The target was ADP-ribose pyrophosphatase from Methanocella.

Target sequence: MVERFIVACYGIVLKDHCLLMVRQGKGHWAGKWILPGGKLESGETLEACVEREIFEETCCRAKAVRQLATISSYSPESLFEKQVVLVFYLCEYLEGEPVRGDGVRAAAWIGEDQFTRLAINETVPQQVFNAVSSACLDTSRFPAVFFNFAGPRGEPLQVK

Starting minibinder: MSKFSFSESIEKAMDVRMRRMFRRLTKEQGLSPDEAIRRVALEVLGNASEESLKALKEFLKEEQ

The predicted pose of the binder on its target:
């Protein structure tokens, strides 16, 4: 049996005090509010993947600017039952208004107050929340280490 | 994005999520405070360094 490995790319798109978000249709995070994104397809770059997924899911166009974090997670009892590499990009909004696209239940600009409510209600998954935190916080009251893809600080969490 | 900041929203949500997670771990799952603090550090802060554990211990002092 071949082990299943998934690479998924997600975009953080900010505009006028709002974050572009989608409500996931199917999958582990079904019904949750997450970042637009999805599985890497054969023959595309990571940047092309996130830009394609943003358009497909929201009808907005955005450009990948900088990779913020790469997370590798494996646990039969956690977020995914398989090896998943999650790559998060800061993106520059270019154009379009969010309209629900393929594979999602909703697409919207989420303002600060609404984001706070969604995050507190745990309607935003922890890994998505951590990625948004890494994009938005410049310093922290805690010596937090947000994920990146360099060196030991980018190593996946080990679950026994 | 010169005008936009999610900082206050992120900090509010982080505080609530950490306190709630700590309460679930200690009161519903029976972990010791030290075990719960380590779990919160790993899940929310991404590390369980001495600095992170010390900061969380102080932050969660009133929950213990």
């Amino acid at each position: 049996m071949v082990e299943r490995f998934i690479v998924a790319c997600y975009g953080i798109v900010l505009k006028d005090h709002c974050l572009l978000m989608v409500r996931q249709g199917k999958g582990h995070w079904a019904g949750k509010w997450i970042l637009p994104g999805g599985k890497l397809e054969s023959g595309e770059t990571l940047e092309a993947c996130v830009e394609r997924e943003i358009f497909e899911e929201t009808c907005c166009r955005a450009k990948a600017v900088r990779q913020l974090a790469t997370i590798s997670s494996y646990s039969p009892e956690s977020l995914f039952e398989k090896q998943v590499v999650l790559v998060f990009y800061l993106c520059e909004y270019l154009e379009g208004e969010p309209v629900r696209g393929d594979g999602v239940r909703a697409a919207a600009w989420i303002g600060e107050d609404q984001f706070t409510r969604l995050a507190i209600n745990e309607t935003v998954p922890q890994q998505v929340f951590n990625a948004v935190s890494s994009a938005c916080l410049d310093t922290s009251r805690f010596p937090a280490v947000f994920f990146n893809f360099a060196g030991p600080r980018g190593e996946p969490l080990q679950v026994k | 994005m010169s005008k936009f900041s999610f900082s206050e929203s992120i900090e509010k949500a982080m505080d609530v999520r950490m306190r709630r997670m700590f309460r679930r771990l200690t009161k519903e799952q029976g972990l010791s405070p030290d075990e719960a603090i380590r779990r919160v550090a790993l899940e929310v802060l991404g590390n369980a360094s001495e600095e992170s554990l010390k900061a969380l211990k102080e932050f969660l002092k009133e929950e213990q």

Every structure and outcome described here was predicted by computer, and none was measured in a laboratory.

## Variant 1: D15A

It would seem from the prediction that D15A lowered affinity for the target. Asp15, in the binder's first helix, had formed a salt bridge with target Arg141, which alanine could not replace. The binder shifted and lost contacts with target Phe142 and Pro143, suggesting that the charge pair had helped position it.

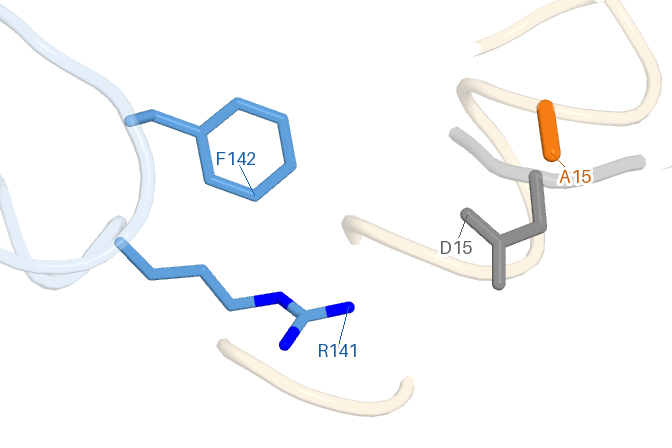
D15A beside target Arg141 and Phe142, with the old side chain gray, the new one orange and target residues blue. Throughout, dashed lines are the polar contacts of just the one model drawn; the description keeps to bonds found in a majority of the models.

## Variant 2: S2P

Relative to the best design so far, still the starting sequence, S2P gave equivalent predicted binding. Ser2, in the binder's N-terminal loop, had no stable contact, and proline only grazed target Leu14. The mutation was not kept.

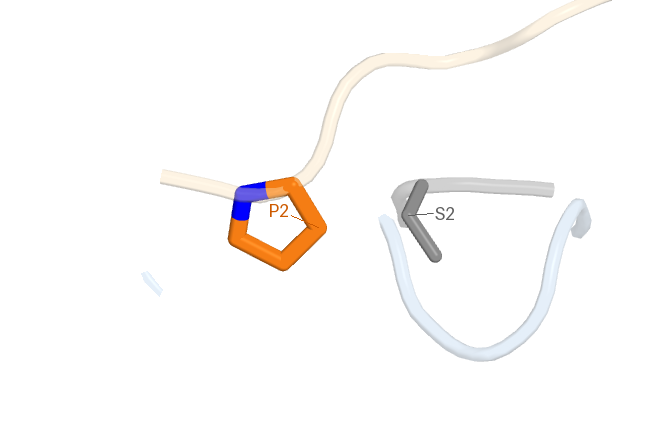
S2P, with the old binder superimposed on the new pose.

## Variant 3: L45W

The L45W substitution reduced predicted affinity. Tryptophan, like leucine, lay against target Phe142 from the binder's second helix, but Glu51, Ala55 and Leu56 in the third helix lost their target contacts. The bulky indole may have crowded them away.

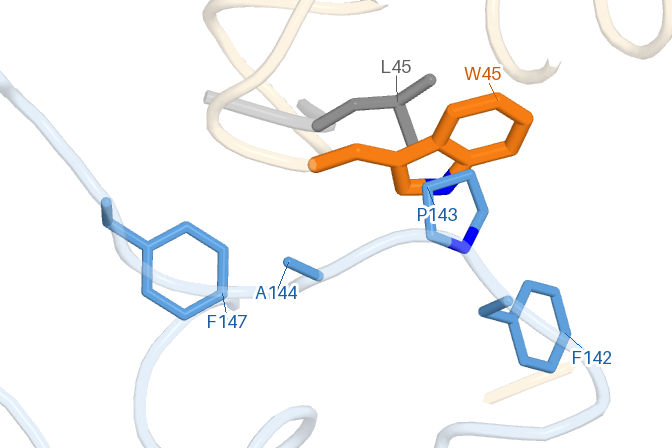
L45W near target Phe142, Pro143, Ala144 and Phe147.

## Variant 4: V44N

The V44N variant was compared with the best design so far, and its predicted binding was equivalent. Valine, in the binder's second helix, had brushed target Gln126 and Asn130; asparagine hydrogen-bonded to Gln126. That bond may only have repaid the cost of displacing water, and valine was retained.

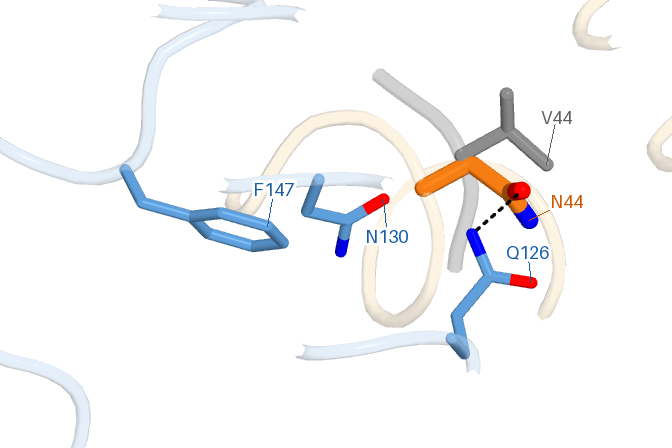
V44N near target Gln126, Asn130 and Phe147.

## Variant 5: E11Q, R17A, L56V

Together, E11Q, R17A and L56V severely compromised predicted affinity, and no reliable complex emerged. Binder Arg17 had hydrogen-bonded to target Gln126 and the backbone of Ala119 and Val124, while resting against Phe129. Removing this network was the likeliest cause, although changes to the binder's lightly engaged Glu11 and to Leu56, which touched target Phe142, could have contributed.

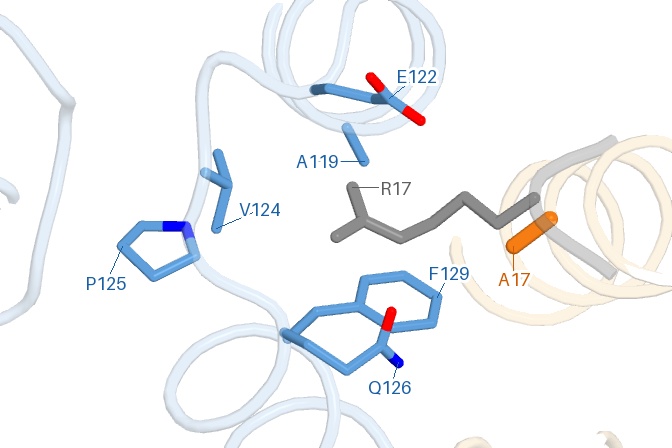
R17A near target Ala119, Val124, Gln126 and Phe129.

## Variant 6: F6W, E11L, L56A

Combining F6W, E11L and L56A appeared to leave predicted affinity where it was. In the binder's first helix, Trp6 occupied much the same site as phenylalanine, and Leu11 added hydrophobic contacts with target Leu137 and Phe142. However, Ala56 no longer reached Phe142, and binder Asp15 lost its salt bridge. Gains and losses may have cancelled, and none of the mutations was kept.

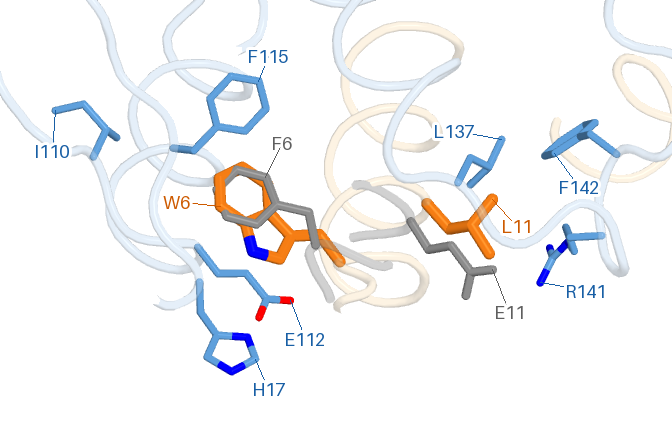
F6W and E11L near target Glu112, Phe115, Leu137 and Phe142.

## Variant 7: V16I, M18Y, G46I

V16I, M18Y and G46I made a far poorer predicted binder, with no dependable pose. Binder Val16 had contacted target Ile120, Met18 had contacted Phe142, and Gly46 had skimmed Phe147. All three replacements added bulk, and isoleucine might have strained the loop at position 46, but their effects could not be separated.

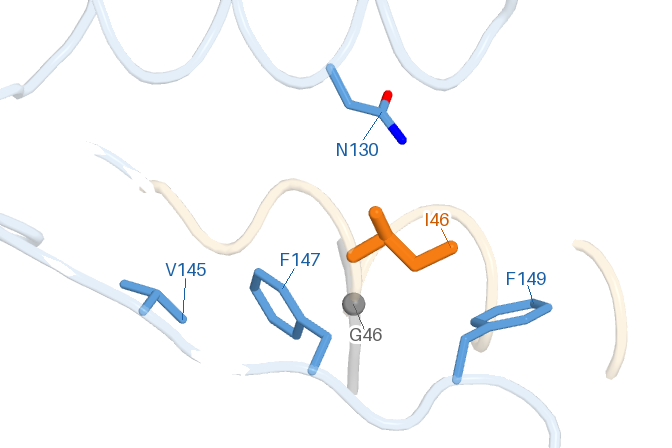
G46I near target Asn130, Val145, Phe147 and Phe149.

## Variant 8: S52E

The S52E substitution lowered computed affinity. Ser52, in the binder's third helix, had only grazed target Pro143, whereas glutamate lay against target Ala144 and hydrogen-bonded to its backbone. These contacts did not explain the decline, though placing a charge beside a nonpolar surface may have been costly.

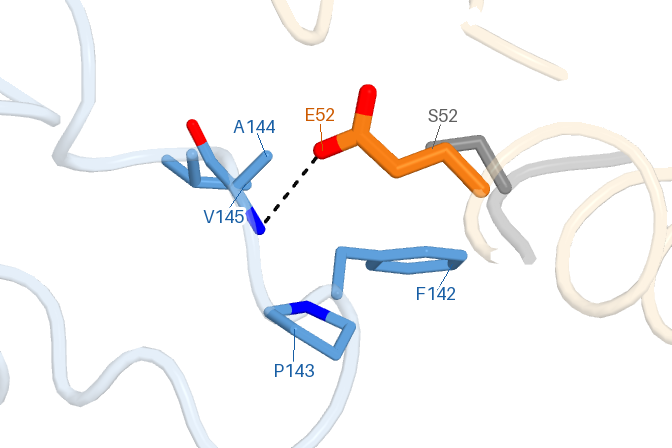
S52E near target Phe142, Pro143, Ala144 and Val145.

## Variant 9: F6W

The F6W variant was judged better in predicted binding and became the best design so far. Phenylalanine had nestled among target Leu19, Glu112, Phe115 and Cys136. Tryptophan kept the first three contacts, reached Gly111 and hydrogen-bonded to the backbone of target His17. The indole apparently suited this pocket by combining a broad hydrophobic face with a hydrogen-bond donor. In variant 6, its companion mutations had presumably offset that benefit.

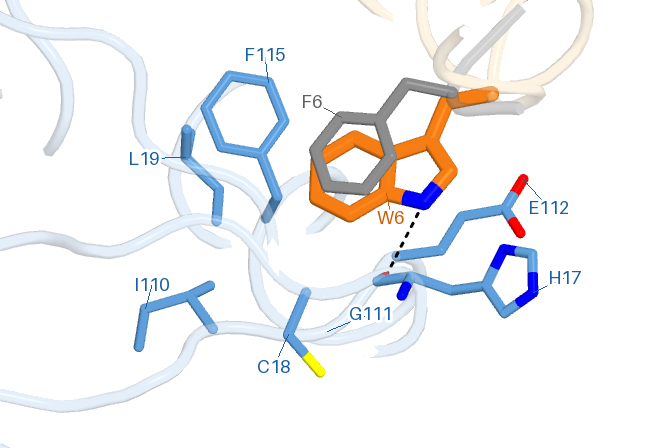
F6W near target His17, Leu19, Gly111, Glu112 and Phe115.

## Variant 10: M1Q, K3L, F4S

M1Q, K3L and F4S boosted predicted affinity and were carried forward with Trp6. Binder Met1 gave up its contact with target Leu90, and Phe4 its packing against Leu14 and Cys136. Leu3, replacing an unengaged lysine, took over the latter two contacts. Leucine may have covered this hydrophobic patch more comfortably from position 3, although no mutation was tested alone.

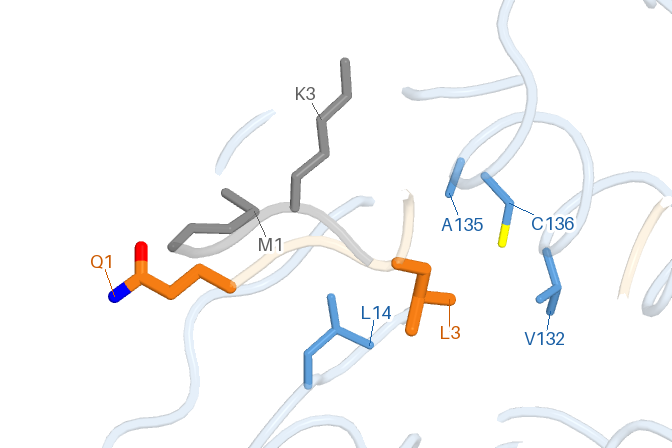
M1Q and K3L near target Leu14, Val132, Ala135 and Cys136, with the old binder superimposed on the new pose.

## Variant 11: W6F, D15A, L42Q

According to the prediction, W6F, D15A and L42Q left affinity much lower. Phe6 still filled its pocket but lacked the hydrogen bond to target His17, Ala15 lost the salt bridge to target Arg141, and the binder shifted. Both losses agreed with the earlier single mutations. Binder position 42 had no lasting target contact before or after, so any effect there was probably indirect.

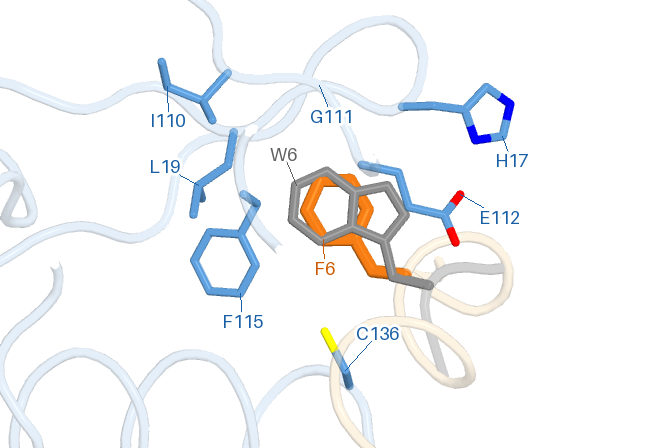
W6F near target His17, Leu19, Glu112, Phe115 and Cys136.

## Variant 12: S9E, E11Q, R17G

Relative to the best design so far, S9E, E11Q and R17G made a much poorer predicted binder. Ser9 had hydrogen-bonded to target Glu112; glutamate instead brought negative charge close to Glu112 and Asp113. Gly17 lost the entire arginine network and could also have loosened the helix. Both were plausible causes, while position 11 traded contact with target Leu137 for Arg141.

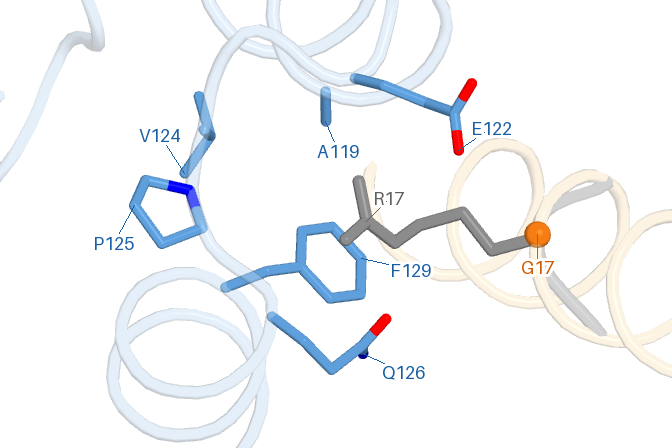
R17G near target Ala119, Val124, Gln126 and Phe129.

## Variant 13: L3K, E11K, R24K

The L3K, E11K and R24K substitutions sharply reduced predicted affinity. Lys3 abandoned target Leu14 and Cys136, Lys24 failed to keep arginine's salt bridge with target Glu122, and the pose moved. Lys11 still touched target Leu137. With binder Phe4 already gone, losing Leu3 probably left the hydrophobic patch poorly covered.

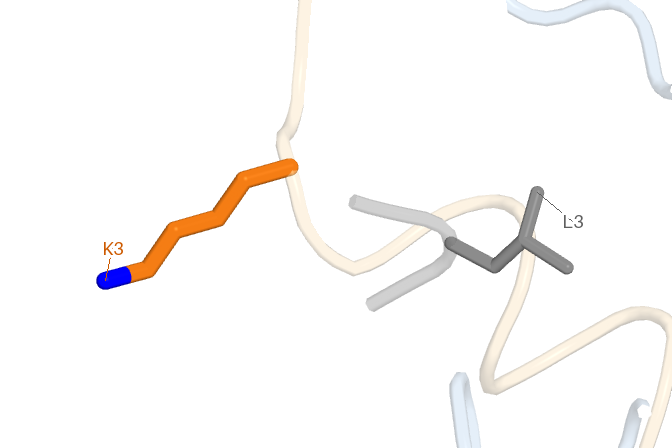
L3K, with the old binder superimposed on the new pose.

## Variant 14: S9P, R24T, L45A

The S9P, R24T and L45A variant was predicted to bind far worse, in a shifted pose. Pro9 lost the hydrogen bond to target Glu112 and may have distorted the first helix. Thr24 lost the salt bridge to target Glu122, and Ala45 touched target Val145 instead of Phe142. No single loss could be assigned the blame.

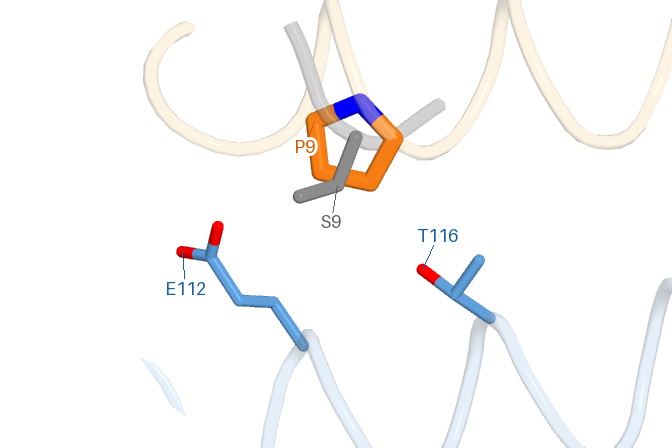
S9P near target Glu112 and Thr116.

## Variant 15: Q29E

The Q29E mutation spared predicted affinity but was not adopted. Neither side chain, at the end of the binder's first helix, engaged the target. Binder Arg24 lost its salt bridge to target Glu122 while Phe59 regained contact with target Phe142, suggesting that this bridge was not indispensable.

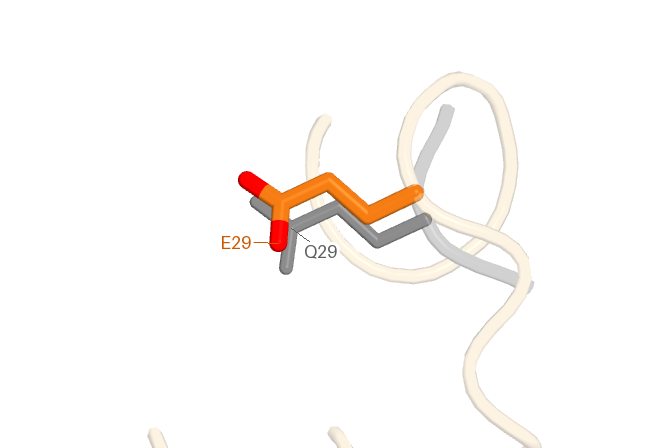
Q29E on the binder.

## Variant 16: W6S, S7M, E11N

W6S, S7M and E11N appeared to leave predicted affinity far lower, and the binder could not be placed reliably. Serine was too small to fill the Trp6 pocket, which was probably the main problem. Binder Ser7 had brushed target Cys136 and Leu137, and Glu11 had rested on Leu137, so those changes may also have mattered.

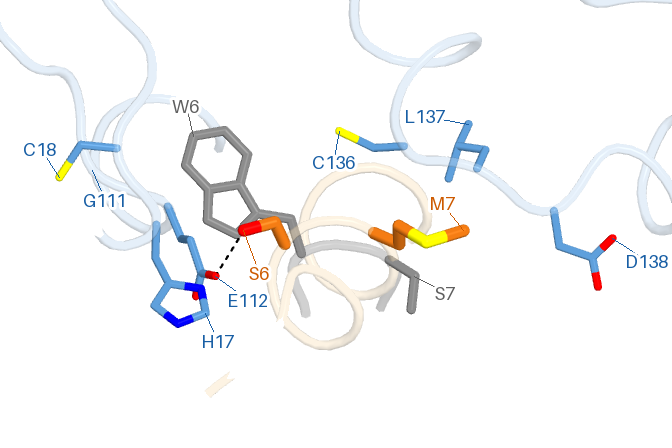
W6S and S7M near target His17, Glu112, Cys136 and Leu137.

## Variant 17: S2P, E11L, L45F

S2P, E11L and L45F made a better predicted binder and were kept. In a shifted pose, Pro2 contacted target Leu14, Leu90 and Ala135, where serine had only grazed Leu14. Leu11 kept glutamate's contact with target Leu137 and added Phe146 and Phe149. Phe45 extended beyond target Phe142 to Pro143, Phe146 and Phe147, perhaps fitting where the larger tryptophan had not. Broader hydrophobic burial was a plausible explanation, but the credit could not be divided, and S2P alone had been neutral in the starting design.

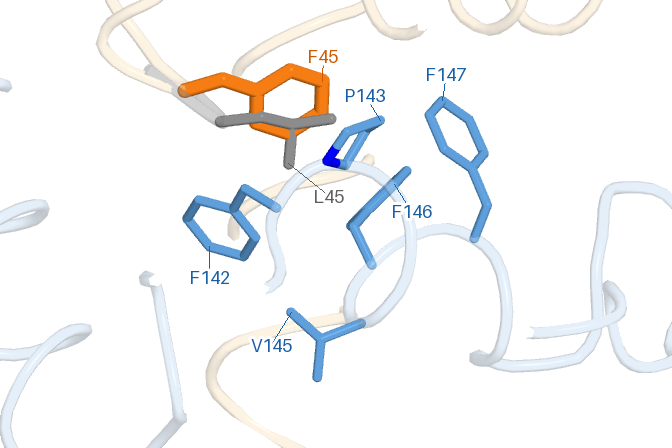
L45F near target Phe142, Pro143, Val145, Phe146 and Phe147.

## What the predictions favored

Variant 17 was the best design overall, with far better predicted binding than the start. It carried M1Q, S2P, K3L, F4S, F6W, E11L and L45F.

Final sequence: QPLSSWSESILKAMDVRMRRMFRRLTKEQGLSPDEAIRRVALEVFGNASEESLKALKEFLKEEQ

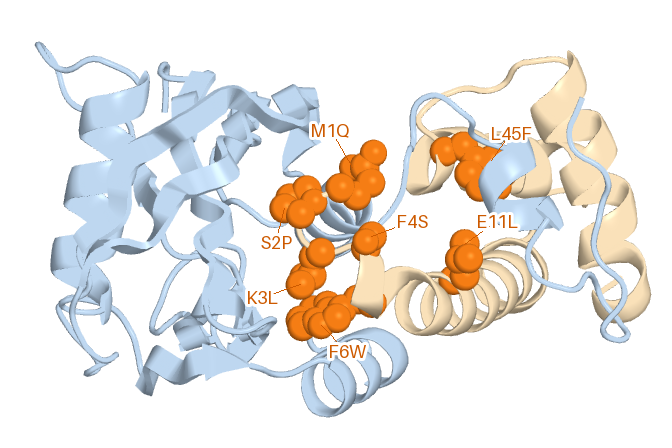
The final complex, with the target pale blue, the binder pale orange and side chains that differ from the start as orange spheres.

The predictions favored a first helix anchored by Trp6, which filled the pocket beside target Phe115 and bonded to the backbone of His17. Further along, binder Ile10, Ala13 and Met14 covered target Phe129, and Arg17 supplied hydrogen bonds around target Gln126. Small, polar Ser9 suited target Glu112. Asp15 was preferred to alanine, although it finally lay against target Phe146 rather than pairing with Arg141.

On either side, the favored combinations offered hydrophobic side chains: Pro2 and Leu3 for the patch around target Leu14, and Leu11 and Phe45 for target Leu137 and the aromatic stretch from Phe142 to Phe149.

The predictions argued against tryptophan at binder position 45 and glutamate at 52, even though the latter added a hydrogen bond. On evidence from combined mutations only, they also discouraged shrinking Trp6 to serine, removing Arg17, restoring lysine at position 3, and placing an acid or proline at position 9.